Side-chain swaps in a minibinder against Weissella soli DFP99_1214

The target is the nucleoid-associated protein DFP99_1214 from Weissella soli, or possibly one domain of it. The site is a largely helical surface where methionines and leucines are flanked by charged side chains.

Target sequence: MFGGNNMQQMMKQVQKIQKEMETEQEKIEATDYIGSAPQDLVRATVAGDRSLKDLQIKPEIVDPDDVENLQDMIIIAVNEALKQVDDDTKQRLGKYTGQLGL

Starting 71-residue minibinder: SQEEQRAAVKALERGAKQLTGVQREIAEDMVKKLKKLVDAGNPKATPQIIMARGVIGFLIAMNRRRERANQ

The two are predicted to dock like this:
Amino acid sequence: MFGGNNMQQMMKQVQKIQKEMETEQEKIEATDYIGSAPQDLVRATVAGDRSLKDLQIKPEIVDPDDVENLQDMIIIAVNEALKQVDDDTKQRLGKYTGQLGL
Amino acid sequence: SQEEQRAAVKALERGAKQLTGVQREIAEDMVKKLKKLVDAGNPKATPQIIMARGVIGFLIAMNRRRERANQ
């Protein structure tokens, strides 16, 4: 029989973890993440909800005869910004799996 | 029973598949750990299934709230 006091304490811990996760998620969504291509030729700003907010492109990468290179630099910058969102989310939310192991 | 525990973990696994990205990774890691506890007959399996249900349920609820806000 699992004691009623132990069940009550466990439910309180779950509620605490849920509130903390909500707070961390709100902080992530309020954060801007900046990814850049090599030599800072393209800079992408992504919000924590993974929406693209801004692209800053240096004129020297804009070559009408080599559009593929521009596309590649944009992809690199955006993907770097998205990786930062994922890394921060894993760090901030992933710690709660360790609390279950206790 | 161990059979009931496995059924509960299977339900949590189905819930984890409703998630994407990092939230899904977190939930699937929890399910993996629970399967090991159940298979080992660990006395902490049932309490940890209850805790994991709370966390995974929250992740699903938060994802649904975001989907409604984007509609």

The binder's second helix lay against target Asp86 through Leu100, while its third followed mainly the stretch from target Met10 to Glu29. All structures and effects here came from computation, with nothing measured in an experiment. Each mutant was built on, and compared with, the current lead.

The first mutant was N63L, at a third-helix asparagine with no steady target contact. The swap was predicted to boost binding, and it became the current lead. Leu63 made no steady contact either, so the interface does not explain the gain. Leucine favors helices more than asparagine does and may have steadied the binder.

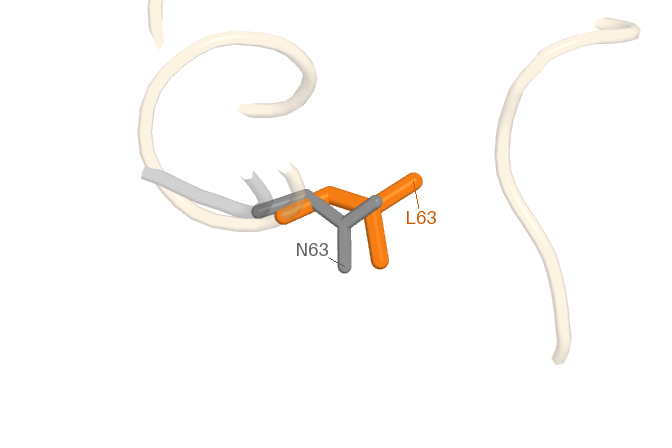
N63L has no target residue close enough to draw; close-ups show old side chains in gray, new ones in orange and target residues in blue. The close-ups each come from a single predicted structure, whose polar contacts are dashed; the discussion ignores those that don't recur across predictions.

M51Q+F58V changed two third-helix residues. Met51 had rested on target Met10, Gln13, Val14 and Leu100, and Phe58 on target Gln18, Met21 and Glu22. The predicted effect was negative. Gln51 lost Gln13, while Val58 kept the old partners. Binder Met62 picked up target Glu22, but binder Arg65 lost its salt bridge there. A polar amide in a greasy patch and a smaller side chain at 58 could each have weakened the packing.

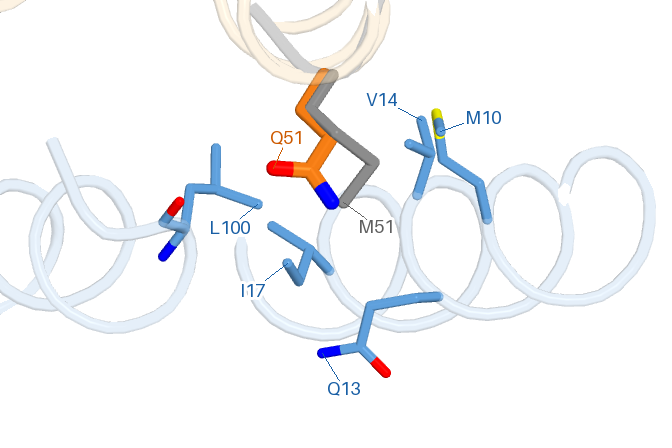
M51Q with target Met10, Gln13, Val14, Ile17 and Leu100.

Next came I26E+F58I. Ile26, in the second helix, had lain against target Leu93 and Gly94, and Phe58 against the patch around target Met21. This mutant was far less likely to bind, by the model, and no reliable pose emerged. Burying a carboxylate against leucine is costly, though losing the aromatic ring may also have mattered.

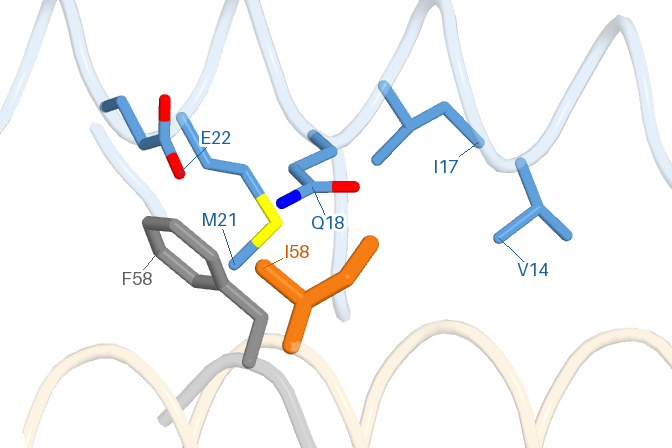
F58I with target Val14, Ile17, Gln18, Met21 and Glu22.

V22Y+Q23S altered neighbors in the second helix. Val22 had nestled against target Asp86, Thr89 and Lys90, whereas Gln23 only grazed target Gln25, Thr89 and Leu93. The pair was predicted to diminish binding sharply, and the model could not place the binder with confidence. Tyrosine may have been too large for the valine's space, but the serine's share was unknown.

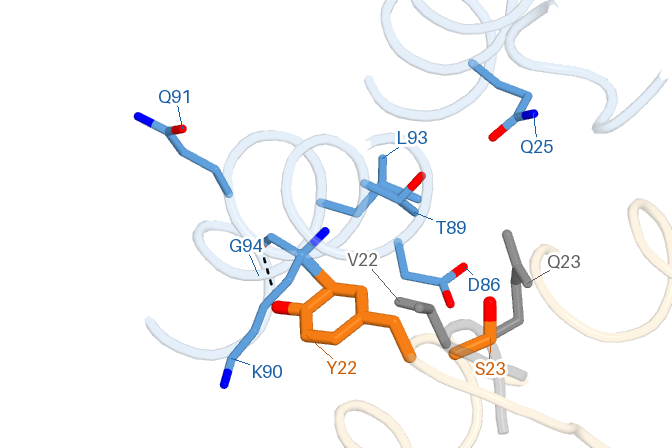
V22Y+Q23S with nearby target residues, including Gln25, Asp86, Thr89, Lys90 and Leu93.

In E25Y+G54F, binder Glu25 had formed a salt bridge with target Lys90, and the backbone of binder Gly54 had hydrogen bonded to target Gln18. The combination was predicted to be strongly deleterious, with no dependable pose. It removed a charge pair and put a ring where the helices approached closely, and either could have been responsible.

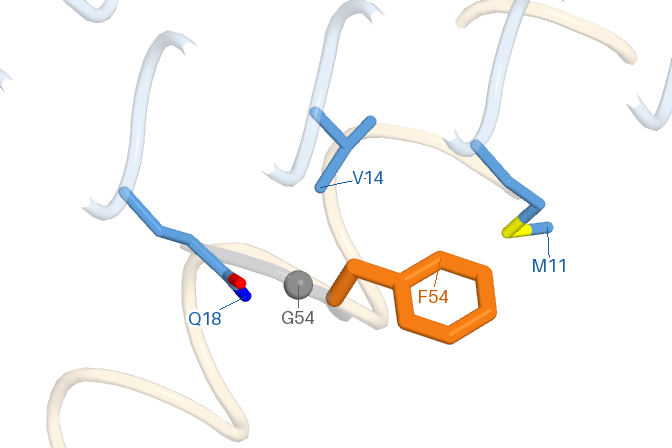
G54F with target Met11, Val14 and Gln18.

V22Y+P47L replaced the valine beside target Asp86, Thr89 and Lys90, along with a third-helix proline that had leaned on target Phe2 and Met10. The predicted effect was strongly negative, and the binder's position was again uncertain. Tyr22 had now fared badly with different partners, which suggested crowding there and left Leu47 hard to judge.

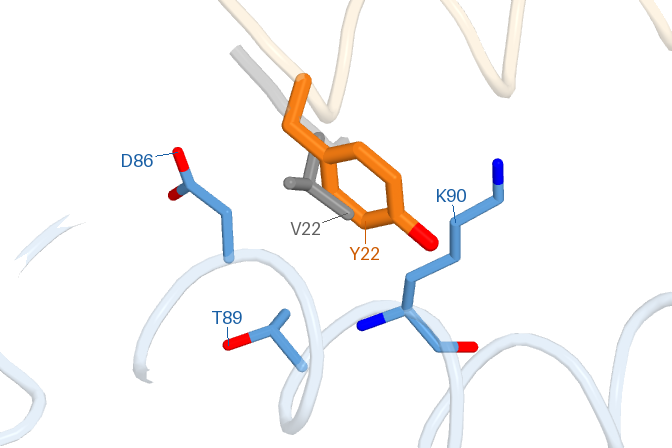
V22Y with target Asp86, Thr89 and Lys90.

Q23N+G54L shortened the glutamine that skimmed target Gln25, Thr89 and Leu93, and added a side chain to the glycine bonded to target Gln18. This mutant was less likely to bind, by the model. Asn23 only brushed Leu93. Leu54 kept the backbone bond and reached target Met11 and Val14, and binder Ala52 gained target Leu102. However, binder Pro47 left target Met10, and binder Gln48 lost both target Leu102 and its hydrogen bond to the target Leu100 backbone. Bulk at 54 may have pried that end of the helix away.

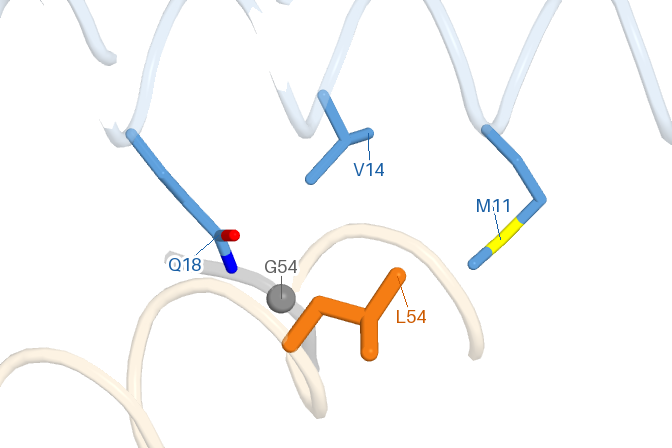
G54L with target Met11, Val14 and Gln18.

R65K exchanged the third-helix arginine that paired with target Glu22. It was predicted to be neutral, and the current lead stayed. Lys65 scarcely reached Glu22, which suggested that this salt bridge contributed little, as is common for exposed charge pairs.

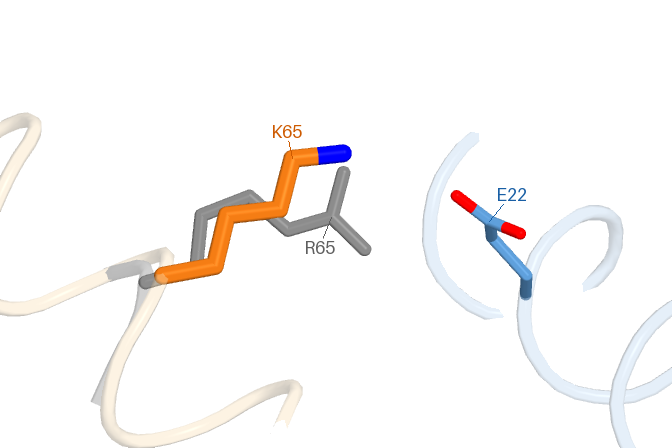
R65K with target Glu22.

R66Y moved one position along. Arg66 had bridged to target Glu29 in the starting design, but in the current lead it merely grazed target Gln25. Predicted binding was essentially unchanged, and the swap was not kept. Tyr66 made only a glancing contact with target Asp49, consistent with a tolerant position at the rim.

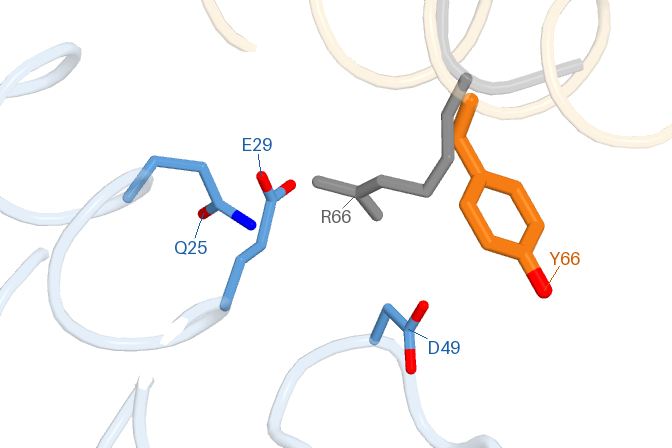
R66Y with target Gln25, Glu29 and Asp49.

F58I+M62E took the ring off target Gln18, Met21 and Glu22 and replaced a methionine that lightly touched target Gln25. The mutant was predicted to be highly deleterious, and no trustworthy pose was found. Isoleucine lacks the broad face of phenylalanine, and binder Glu62 may also have been repelled by target Glu22 and Glu29.

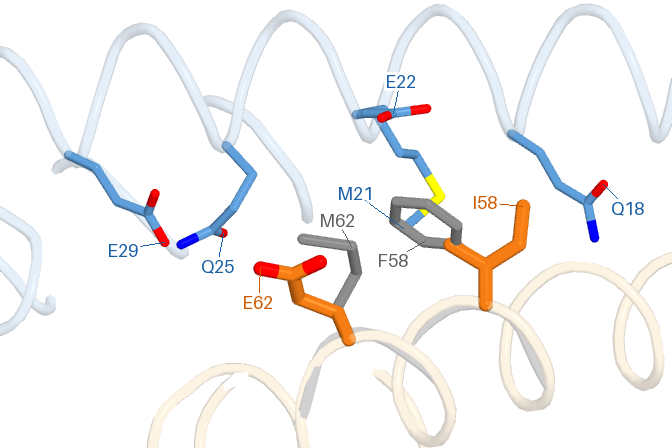
F58I+M62E laid onto the earlier design's pose, with target Gln18, Met21, Glu22, Gln25 and Glu29.

F58M+L59P changed adjacent residues that had both pressed on target Met21, with Phe58 also covering target Gln18 and Glu22. Predicted binding diminished greatly, and the model settled on no clear arrangement. Proline within a helix breaks backbone hydrogen bonding and probably distorted this one, so little could be concluded about Met58.

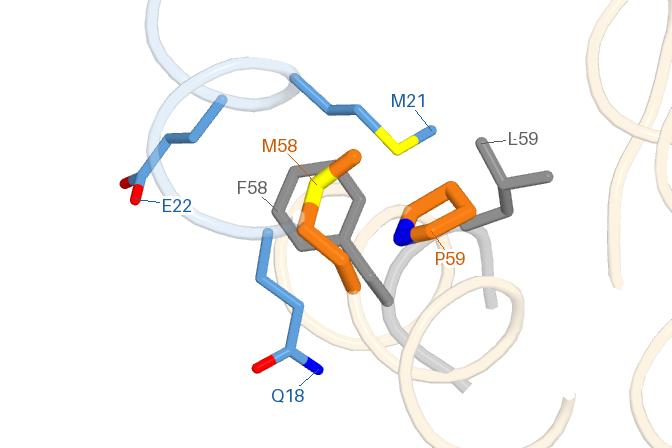
F58M+L59P with target Gln18, Met21 and Glu22.

V22F was a single swap at the valine facing target Asp86, Thr89 and Lys90. Its predicted effect was large and negative. The pose shifted, leaving Phe22 just brushing Lys90. Binder Glu25, Ile26 and Met30 lost target Lys90, Leu93 and Leu102, respectively. New contacts from binder Leu37, Gln48 and Met51 to target Leu102, Leu100 and Ile17 did not compensate. A ring at 22 was thus damaging on its own, probably for lack of room, which also fit the tyrosine mutants.

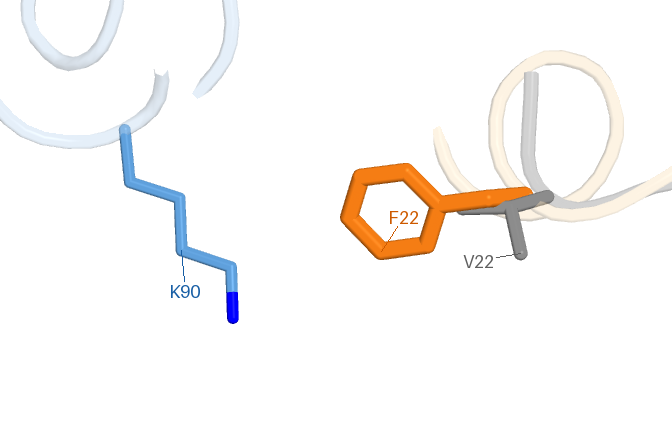
V22F with target Lys90, the old binder laid onto the new pose.

I50V+M51F changed the isoleucine on target Met7 and the methionine on target Met10, Gln13, Val14 and Leu100. By the model, this mutant was about as likely to bind as the current lead, which was retained. Val50 met target Met10, and Phe51 sat on target Ile17 and Leu100. Binder Gln48 gained packing on Leu100, while binder Val55 lost it and binder Met30 lost target Leu102. This greasy region apparently accepted another hydrophobic arrangement.

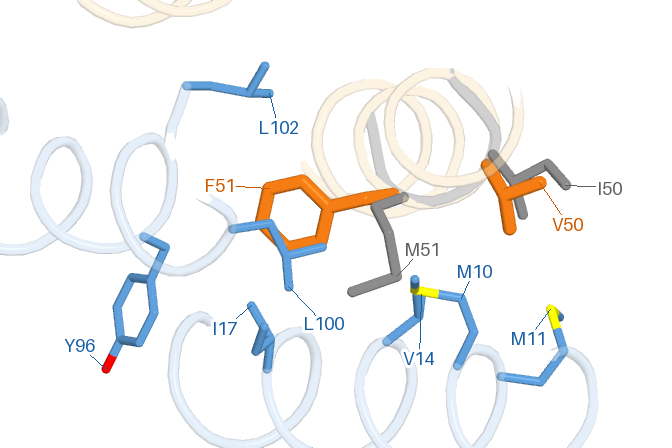
I50V+M51F with nearby target residues, including Met10, Val14, Ile17 and Leu100.

I26H+R66N swapped the isoleucine on target Leu93 and Gly94 and the arginine at the fringe of target Gln25. It was predicted to diminish binding severely and gave no credible pose. Since position 66 had tolerated tyrosine, His26 was the likelier cause. Like glutamate, it brought polar atoms onto a nonpolar surface.

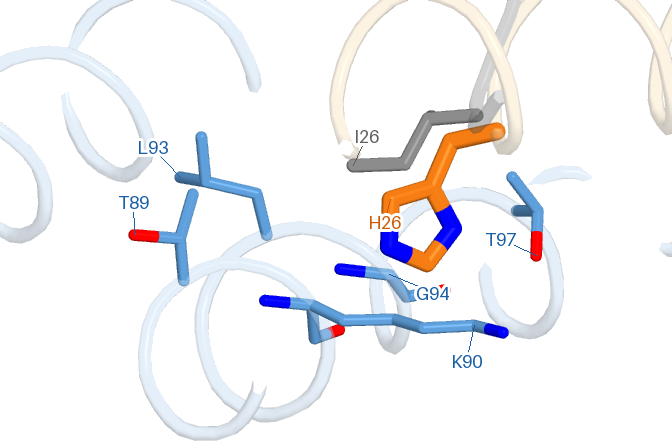
I26H laid onto the earlier design's pose, with target Thr89, Lys90, Leu93, Gly94 and Thr97.

V22Y+F58S changed both contacting helices, at the valine beside target Thr89 and Lys90 and the phenylalanine over target Met21 and Glu22. The model rated it much less likely to bind and could not dock it convincingly. Probable crowding at 22 was combined with a serine too small to cover Met21, and their effects could not be separated.

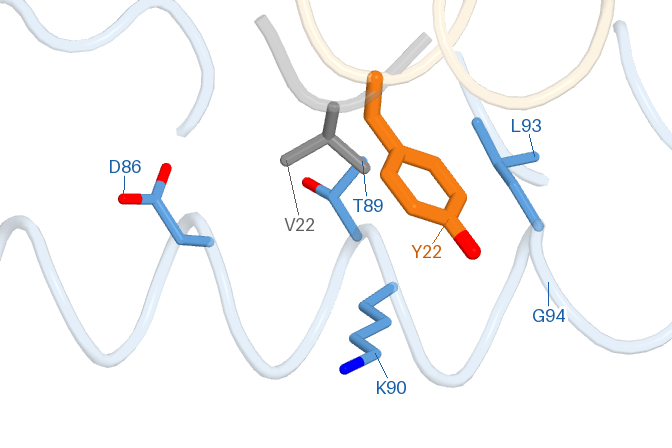
V22Y with target Asp86, Thr89, Lys90, Leu93 and Gly94.

Q48I+N70R altered opposite ends of the third helix. Gln48 had hydrogen bonded to the backbone of target Leu100 and touched target Leu102, while Asn70 had no lasting target contact. The pair was predicted to be beneficial and became the current lead. Ile48 gave up the hydrogen bond but stayed on Leu102, and Arg70 remained free of steady contacts. Binder Gln23 gained a hydrogen bond to target Gln25, binder Lys33 lost one to the Leu102 backbone, and binder Met51 left target Gln13. Isoleucine may suit the target's leucine-rich tail, although arginine could have helped through helix stability or charge.

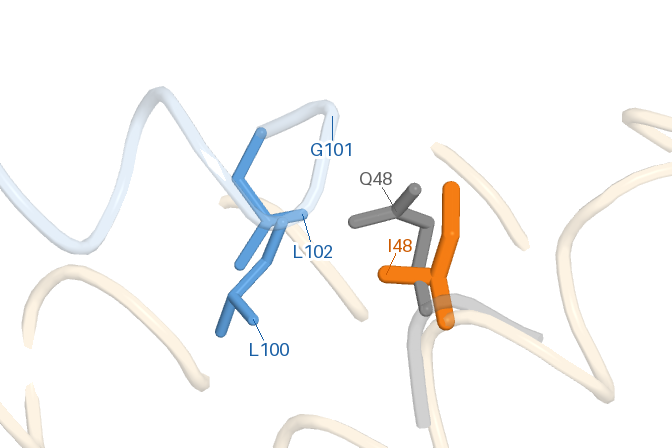
Q48I with target Leu100, Gly101 and Leu102.

A52S+V55A made two modest changes in the third helix. Ala52 had skimmed target Leu100, and Val55 had packed against target Met21 and Leu100. The predicted effect was positive, so this mutant took over as the current lead. Ser52 lightly touched target Leu100 and Leu102, and Ala55 kept the valine's partners. Binder Met30 gained Leu100, while binder Gln23 lost its bond to target Gln25 and binder Pro47 left target Phe2. The smaller, helix-friendly alanine may have allowed a closer fit, but neither swap was tested alone.

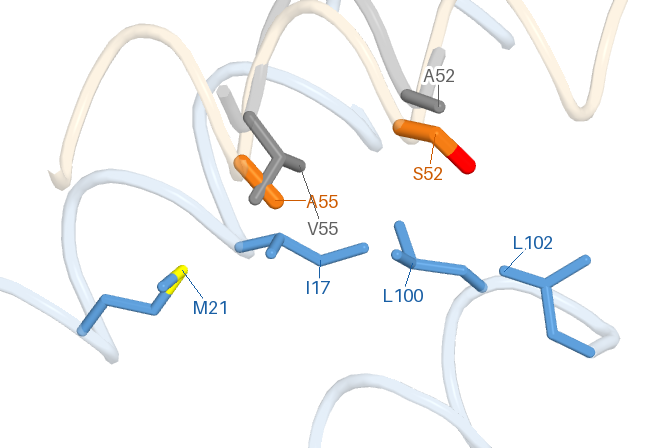
A52S+V55A with target Ile17, Met21, Leu100 and Leu102.

A61S changed a third-helix alanine that made no steady contact with the target. It was predicted to be neutral and was not carried forward. Ser61 also stayed clear of the target, so its hydroxyl presumably had little to gain or disturb.

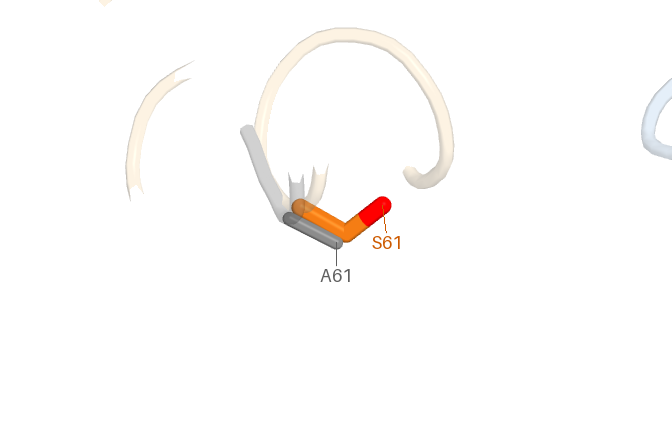
A61S, with no target residue near enough to draw.

The best design overall carried Q48I+A52S+V55A+N63L+N70R. By the model, it was far more likely to bind than the starting design, and its interface was predicted with confidence.

Final sequence: SQEEQRAAVKALERGAKQLTGVQREIAEDMVKKLKKLVDAGNPKATPIIIMSRGAIGFLIAMLRRRERARQ

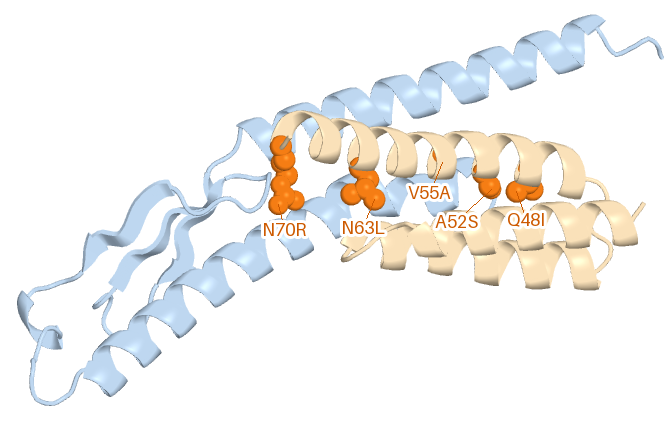
The whole final complex, with the target in pale blue, the binder in pale orange and side chains that differ from the start as orange spheres.

For this target, the predictions favored closely fitting, mostly hydrophobic side chains on two intact helices. On the binder's second helix, that meant compact Val22 against target Asp86, Thr89 and Lys90, and nonpolar Ile26 on target Leu93 and Gly94. Binder Met30, Lys33 and Leu34 together covered the target's tail from Thr97 to Leu102.

On the binder's third helix, the favored arrangement put Pro47 and Ile50 on target Met10, Ile48 on target Gly101 and Leu102, and a sizeable hydrophobic residue at 51 against target Leu100. Binder Gly54 left room for its backbone to meet target Gln18, while small Ala55, aromatic Phe58 and Leu59 surrounded target Met21. Binder Arg65 and Arg66 paired with target Glu22 and Glu29, though each could be swapped at little predicted cost. Leucine at binder position 63 was favored despite lacking a steady contact.

The clearest thing to avoid was a ring at binder position 22. The predictions also disfavored polar residues at 26 or 51, bulk at 54, loss of the ring at 58 and proline at 59, although those warnings all rested on paired swaps.